The target was an HTH arsR-type domain-containing protein, with the sequence: MENDERLDAVFFALSDKRRRLLLAELAAGPRSVSELATITGMKLSATSKHIALLEAGSLLFKTRHKREVYCHLNFDVWQEVTSYIAMHAKFWSGRIDELEAHLKDTGAR

The starting antibody Fv was: VH: QVQLVQSGGEVKKPGASVKVSCKASGYTFTTYNLSWVRQAPGQGLEWMGWIHPARGITNYEQKFQGRVTMTTDTSTGTAYMELRSLTSDDTAVYYCARISYIEDSTGYFEYMDVWGQGTTVTVSS VL: DIQLTQSPDSLAVSLGERATINCKSSQSLRGFLSDRNELAWYQQKPGQPPKLLIYWASTRFSGVPDRFSGSGSGTDFTLTISSLQAEDVAVYYCQQNRNGTFTFGGGTKVDIK

Co-folded model of the target and the binder:
Amino acid sequence: MENDERLDAVFFALSDKRRRLLLAELAAGPRSVSELATITGMKLSATSKHIALLEAGSLLFKTRHKREVYCHLNFDVWQEVTSYIAMHAKFWSGRIDELEAHLKDTGAR
Amino acid sequence: QVQLVQSGGEVKKPGASVKVSCKASGYTFTTYNLSWVRQAPGQGLEWMGWIHPARGITNYEQKFQGRVTMTTDTSTGTAYMELRSLTSDDTAVYYCARISYIEDSTGYFEYMDVWGQGTTVTVSS
Amino acid sequence: DIQLTQSPDSLAVSLGERATINCKSSQSLRGFLSDRNELAWYQQKPGQPPKLLIYWASTRFSGVPDRFSGSGSGTDFTLTISSLQAEDVAVYYCQQNRNGTFTFGGGTKVDIK
């Protein structure tokens, strides 16, 4: 697992408006796949496909609770990615700063 | 000061259930996940799971999946852990512990910073 | 699932001598993009809950004496007490914290010889 391959998966995950919305919702706390579909206005199948791409980028992890799958923002990975971007990419600074502020405003992780 | 105060020790028979409480004070209850960890006599620490207190969402260690239920009452700042179908192997001290984090510009690290005093649960015939 | 194996189970060390404790992970604990490993060390004295000593495998927590040091990366980690003191008699645990799970090693009891 090369750092470049991991970064490629993250940037691919971030390149889509719907996946960025899913991440913003997860910053406010864990959500089920069905909740995310409702919040974003997407079909369950489309939501699941986008979640799989975010999971491939290690940006979230899943737990099982009351027979449902819940998605959690992976704060460890996210903090490392934002650090990388802050060092190198003014291009991303506006979008990442907005997400970072949202993450820090939420309660328990 | 941050404190976690647990309910008193219990003696149970095999097959019964136990519910341990953990009362938090000195901080905003919903801002930290709360973990349960047990320790059998003379044995090591065993993580059981945690609960997200604001949403009630849990993550259980696989060994306890199906036997444990973790809940919270946010109005009182109290967490509960219920373990069902007890056997003598469940004899242990049960701790609640607050999951805190260390964060800087390059990293994020979760750890258990404040622990309850422990609740001894004894399962005997 | 990540498993942690500590060795030895116990050791006895003379006052002022070095104690060395090992922790092996079934999976790499390296950070996503960094060498910051997702490994902690805790100290548990008799009758007390555990206290954090080391995080990120090698960073001392606030207030922890310099005689405690952590090292290692990936799957192999070491806690060293460079000059054992009487108050260091305890059980020491490694812990991983990856992906919302927490796994403790089996513990290493440190006594004075």

Every structure and effect described here was computed rather than measured, with designs compared by a score for the predicted interface.

## Mutant 1: CDR-H1 and CDR-L1

The first mutant combined H:Y32R, L:G31Y and L:S34N (H: and L: mark the antibody's heavy and light chains, each numbered sequentially; unprefixed residues are the target's). H:Y32 had only grazed A108, and L:G31 had brushed R6 and E80, whereas L:S34 had hydrogen-bonded to E80 through both backbone and side chain. By the score, the mutant was far inferior to the starting design. No reliable binding pose emerged, so crowding near E80 by the larger light-chain residues remained a conjecture.

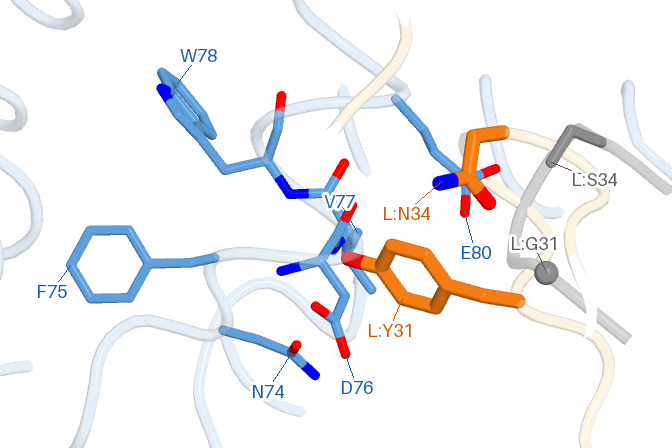
L:G31Y and L:S34N are overlaid on the earlier pose near target D76, V77 and E80, with old side chains gray, new ones orange and target residues blue. Only one of the repeated predictions is pictured each time, with dashes for its possible hydrogen bonds; the text counts only contacts that most of the models share.

## Mutant 2: Across the heavy-chain loops

H:T31K, H:H52Y and H:E103Y came next. H:T31 had lightly touched G107 and A108, H:H52 had rested on P30, and H:E103 had lain against Q79. The combination proved inferior by the score. It could not be placed confidently on the target, and no single replacement could be blamed.

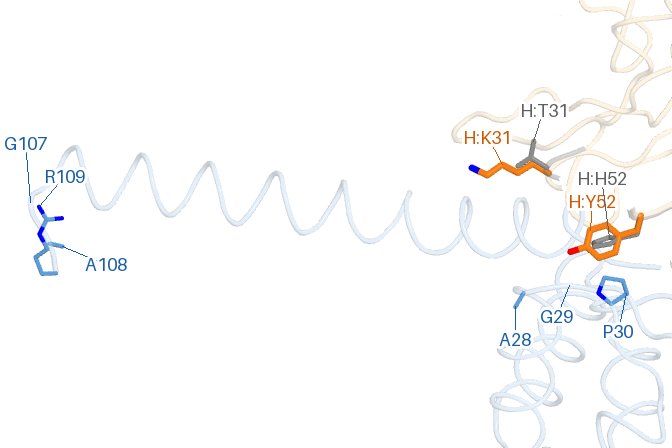
H:H52Y and H:T31K are shown with target A28 to P30 and G107 to R109.

## Mutant 3: H:T58A

H:T58A trimmed a CDR-H2 threonine that had leaned on target H65, a strand residue, and hydrogen-bonded to it through backbone and side chain. Superior by the score, this mutant became the current lead. Alanine retained only the backbone hydrogen bond. The threonine side chain was apparently dispensable, although the contacts did not explain why removing it helped.

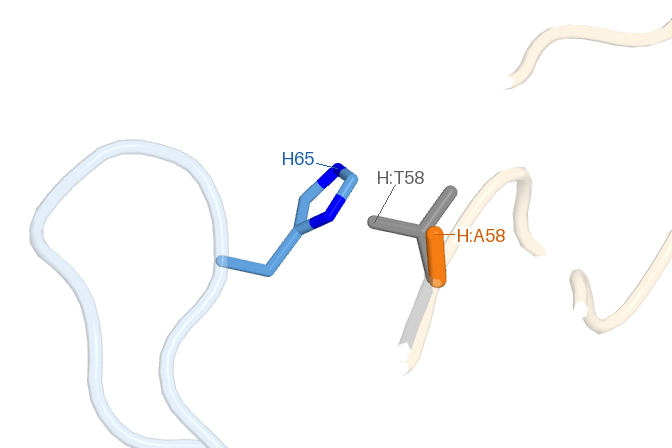
H:T58A is shown beside target H65.

## Mutant 4: CDR-H3 and CDR-L1

H:Y101F was combined with L:L33E and L:S34D. H:Y101 had lacked a consistent partner, L:L33 had nestled against L7, E80 and V81, and both light-chain residues had hydrogen-bonded to E80. The score placed the mutant far below the current lead, and its pose was uncertain. Plausibly, the new carboxylates repelled E80 while depriving L7 and V81 of a hydrophobic neighbor, but the replacements were not tested separately.

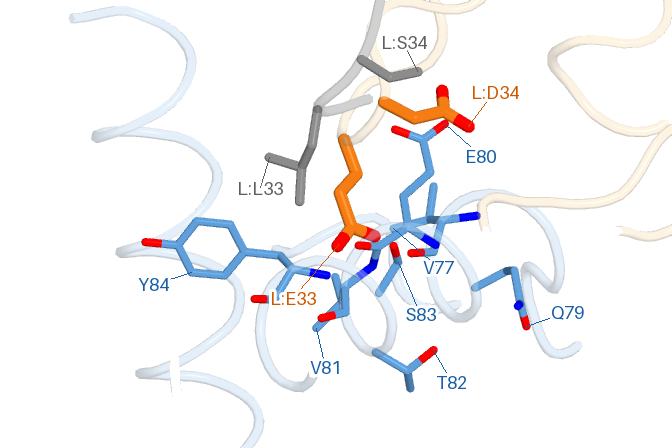
L:L33E and L:S34D are overlaid on the earlier pose near target E80, V81 and Y84.

## Mutant 5: L:L33I

L:L33I exchanged the same leucine, lying against the helical residues L7, E80 and V81, for its isomer. The result was superior by the score and was carried forward with H:T58A. Isoleucine preserved those contacts and the backbone hydrogen bond to E80, and also reached R6. Elsewhere, the H:T106 backbone gained a hydrogen bond to S83. Branching closer to the backbone probably fitted this surface better without sacrificing hydrophobicity.

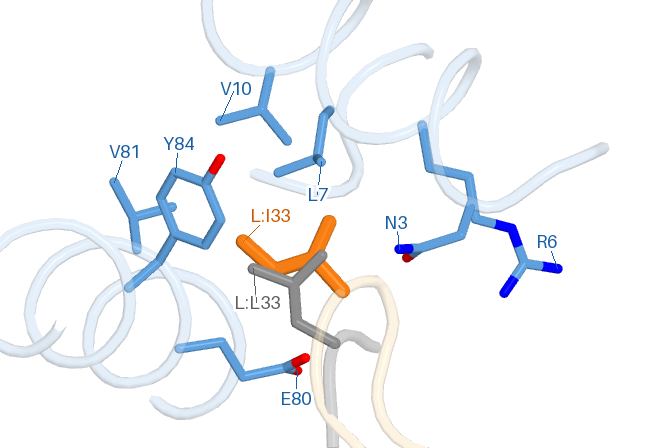
L:L33I is shown among target R6, L7, E80 and V81.

## Mutant 6: An amide and two arginines

This mutant carried H:T106N, H:E110R and L:E38R. H:T106 had bonded to S83 through its backbone, H:E110 had made no lasting contact, and L:E38 had sat near the similarly charged D76 and E80. It was inferior to the current lead by the score.

Both arginines formed salt bridges with D76, and L:R38 also paired with E80. However, H:N106 scarcely reached S83, and the hydrogen bonds from H:D104 to Q79 and from H:R55 to A28 disappeared. These losses may have outweighed the improved charge pairing.

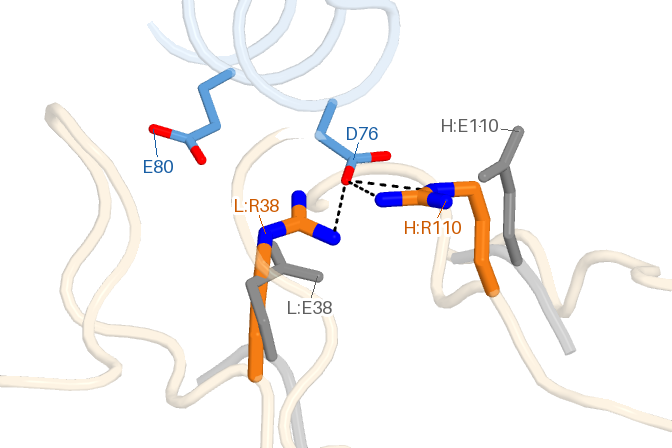
L:E38R and H:E110R are shown with target D76 and E80.

## Mutant 7: L:E38R

L:E38R was then tested alone, reversing the negative charge beside D76 and E80. By the score it was comparable to the current lead, which stayed in place. Arginine lay against D76 and formed a salt bridge with it, but H:T106 lost its bond to S83 and the packing of L:F32 and L:I33 shifted. The electrostatic gain seemed to be offset by these rearrangements.

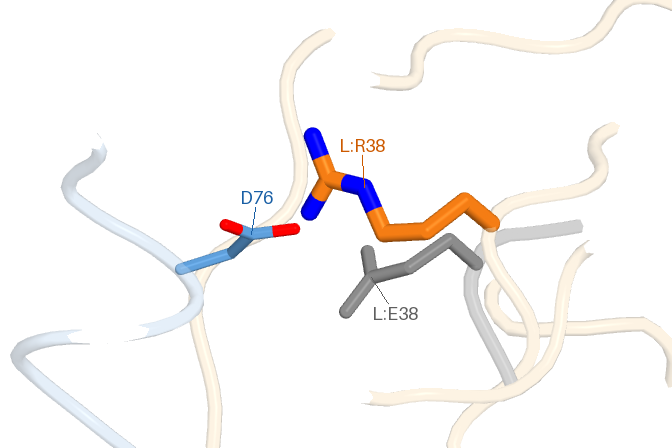
L:E38R is shown next to target D76.

## Mutant 8: H:E110R

H:E110R, also tested alone, replaced the CDR-H3 glutamate that had no regular target partner. The score marked it as inferior. The salt bridge to D76 returned and H:E103 paired with R109, yet the H:D104 backbone again let go of Q79. Since both mutants containing H:R110 shared this loss, the arginine may have reached D76 at the cost of displacing its own loop.

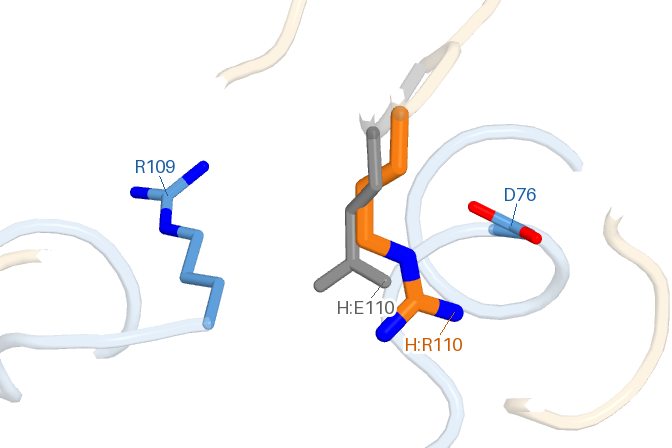
H:E110R is shown with target D76 and R109.

## Mutant 9: H:R55N

H:R55N altered a CDR-H2 arginine that had touched G29 and hydrogen-bonded to the backbone of A28 and P30, close to the positive charge of R31. This mutant was markedly inferior by the score and had no dependable pose. Asparagine removed the like charge but was probably too short to reach the backbone of this target loop.

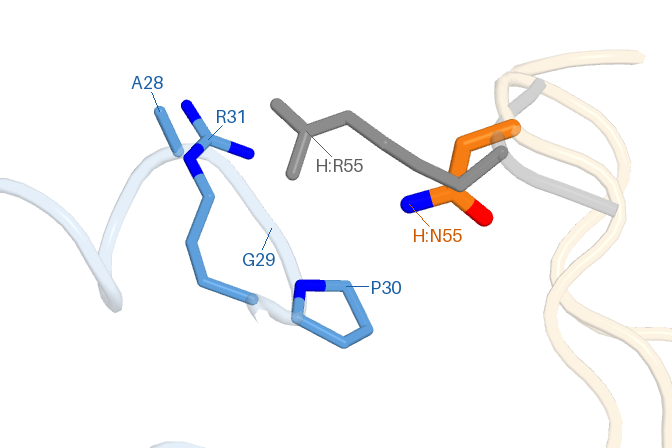
H:R55N is shown beside target A28, G29, P30 and R31.

## Mutant 10: H:R55H

H:R55H put a ring in place of the same arginine, which had engaged the loop from A28 to P30. The outcome was again far inferior by the score, with the pose unresolved. Like asparagine, histidine can donate hydrogen bonds but is shorter and largely uncharged, suggesting that reach, positive charge or both mattered here.

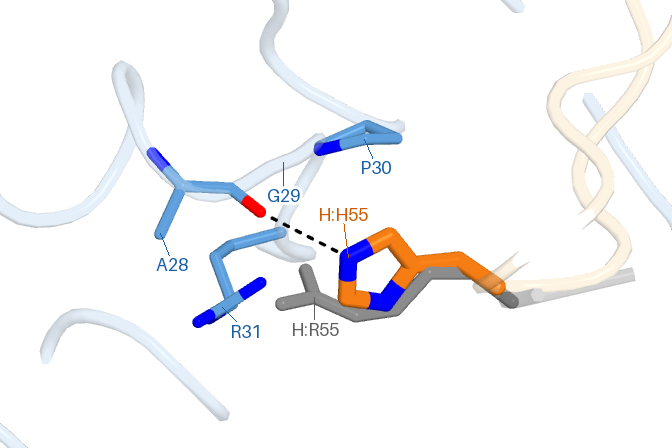
H:R55H is shown with target residues A28 to R31.

## Mutant 11: CDR-H2, CDR-H3 and CDR-L3

H:I57Q, H:S105T and L:N99R were introduced together. H:I57 had fitted among target P30, H65 and Y70, and the H:S105 backbone had bonded to S83. L:N99 had touched F61 while hydrogen-bonding to N74. A greatly inferior score followed, and the complex could not be modelled with confidence. A polar amide among the target's rings or a bulky arginine beside N74 might have been responsible, but neither was isolated.

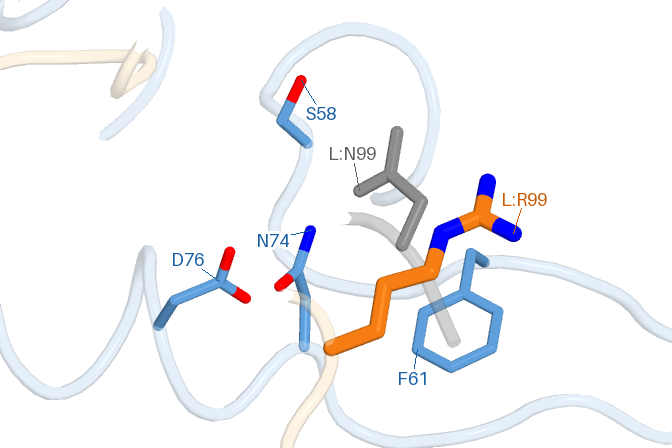
L:N99R is shown near target S58, F61, N74 and D76.

## Mutant 12: L:F32L

L:F32L removed a CDR-L1 ring that had been cradled by R6, V10, G57, S58 and V77, with its backbone bonded to R6 and E80. Leucine was inferior by the score. It kept the bond to E80 but packed only against R6 and V10, and the CDR-H3 hydrogen bonds to S83 were lost. Hydrophobicity alone appeared insufficient to replace the broad aromatic ring.

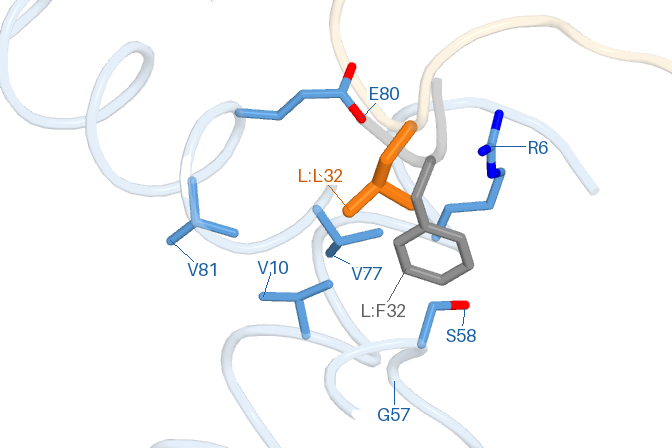
L:F32L is shown among target R6, V10, G57, S58 and V77.

## Mutant 13: CDR-H2, CDR-L1 and CDR-L3

H:R55K was joined by L:E38R and L:N97H. H:R55 had bonded to the backbone of A28 and P30, L:E38 had faced D76 and E80, and L:N97 had made no persistent contact. This combination was superior by the score, and all three replacements entered the current lead.

H:K55 lay along G29 and P30 and kept the bond to the P30 backbone, consistent with a need for a long, positive side chain. L:R38 formed its salt bridge to D76, while L:H97 found no steady partner. In addition, H:T30 and H:H52 gained hydrogen bonds to the backbone of A108, and H:N33 to that of R109. Because L:E38R alone had made little difference, the gain presumably involved the other replacements or their combination.

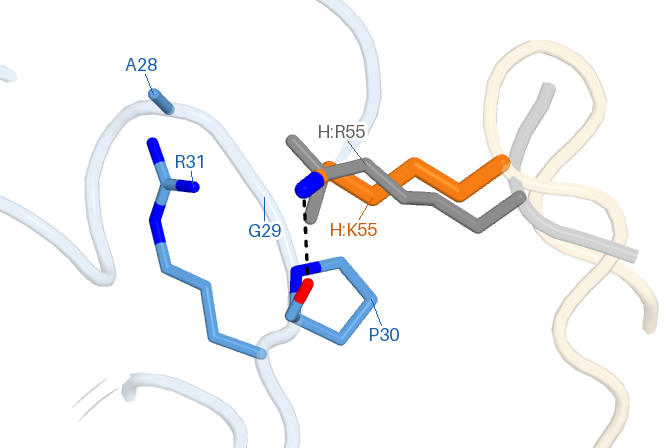
H:R55K is shown alongside target A28, G29, P30 and R31.

## Mutant 14: H:N59K

H:N59K lengthened a CDR-H2 residue that had rested on the strand residue T63. By the score, it was inferior to the current lead. Lysine also touched T63, so the contacts offered no clear explanation; an added charge without a partner was one possibility.

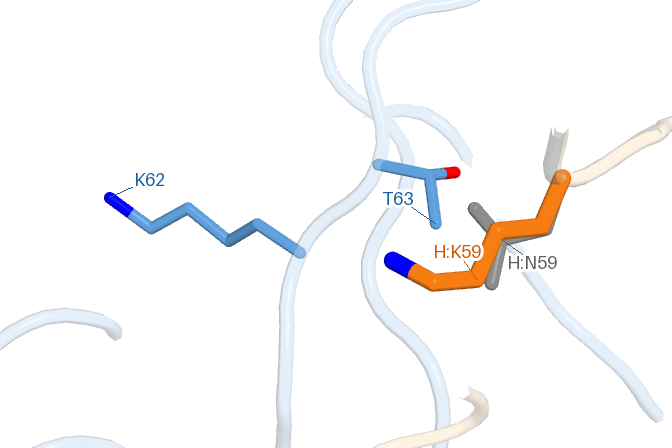
H:N59K is shown with target K62 and T63.

## Mutant 15: L:F32N

L:F32N placed a small amide where phenylalanine had contacted R6, V10, G57, S58 and V77. The replacement gave an inferior score. Asparagine hydrogen-bonded to S58 and kept the backbone bond to E80, but packed only against V77. As with leucine, the site was probably underfilled, and the new polar contact did not compensate.

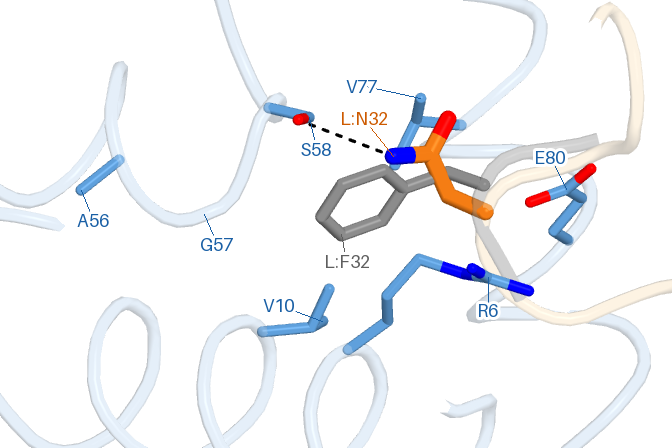
L:F32N is shown among target R6, V10, S58, V77 and E80.

## Mutant 16: CDR-H2 and CDR-L1

H:W50D, H:I57L and L:G31T were made together. H:W50 had lain against target F61 and H72, H:I57 against target P30, H65 and Y70, and L:G31 had just skimmed R6 and E80. The mutant was far inferior by the score and yielded no trustworthy pose. Loss of the tryptophan's aromatic surface was a plausible cause, though the other replacements could also have contributed.

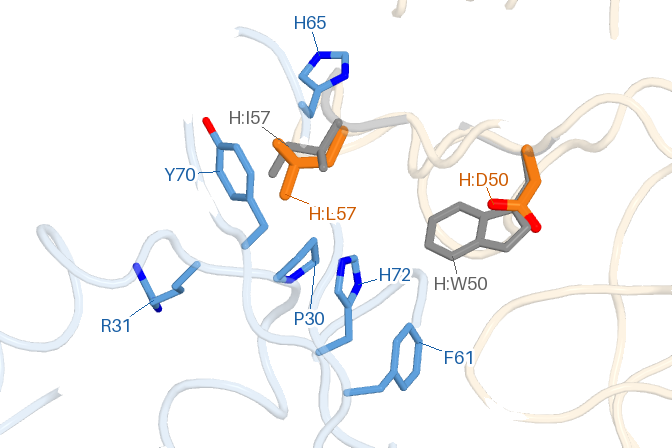
H:I57L and H:W50D are overlaid on the earlier pose near target P30, F61, H65, Y70 and H72.

## What the predictions favored

The best design was mutant 13, which carried H:R55K, H:T58A, L:L33I, L:E38R and L:N97H. It was far superior to the starting design by the score, and its interface was predicted with moderate confidence.

Its sequence was: VH: QVQLVQSGGEVKKPGASVKVSCKASGYTFTTYNLSWVRQAPGQGLEWMGWIHPAKGIANYEQKFQGRVTMTTDTSTGTAYMELRSLTSDDTAVYYCARISYIEDSTGYFEYMDVWGQGTTVTVSS VL: DIQLTQSPDSLAVSLGERATINCKSSQSLRGFISDRNRLAWYQQKPGQPPKLLIYWASTRFSGVPDRFSGSGSGTDFTLTISSLQAEDVAVYYCQQHRNGTFTFGGGTKVDIK

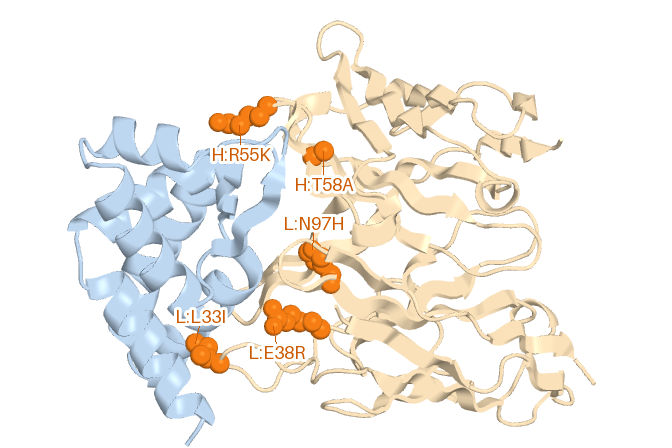
The whole final complex is shown with the target pale blue, the binder pale orange and side chains that differ from the start as orange spheres.

On the target's helices, the predictions favored an aromatic ring at L:32 and a branched hydrophobic residue at L:33, preferably isoleucine, with both backbones bonded to E80. Arginine at L:38 complemented D76 but brought no clear benefit alone. Along the target's loop and strands, they favored a long, positive residue at H:55 to reach the P30 backbone, alanine over threonine at H:58, and asparagine over lysine at H:59. The best design also retained H:W50 and H:I57 against the target's rings and L:N99 beside N74, although these had been varied only in combinations.

The predictions disfavored smaller side chains at L:32, shorter neutral ones at H:55 and, less certainly, acidic residues at L:33 and L:34 beside E80. They also disfavored arginine at H:110, whose salt bridge to D76 came with the loss of the CDR-H3 backbone's hold on Q79.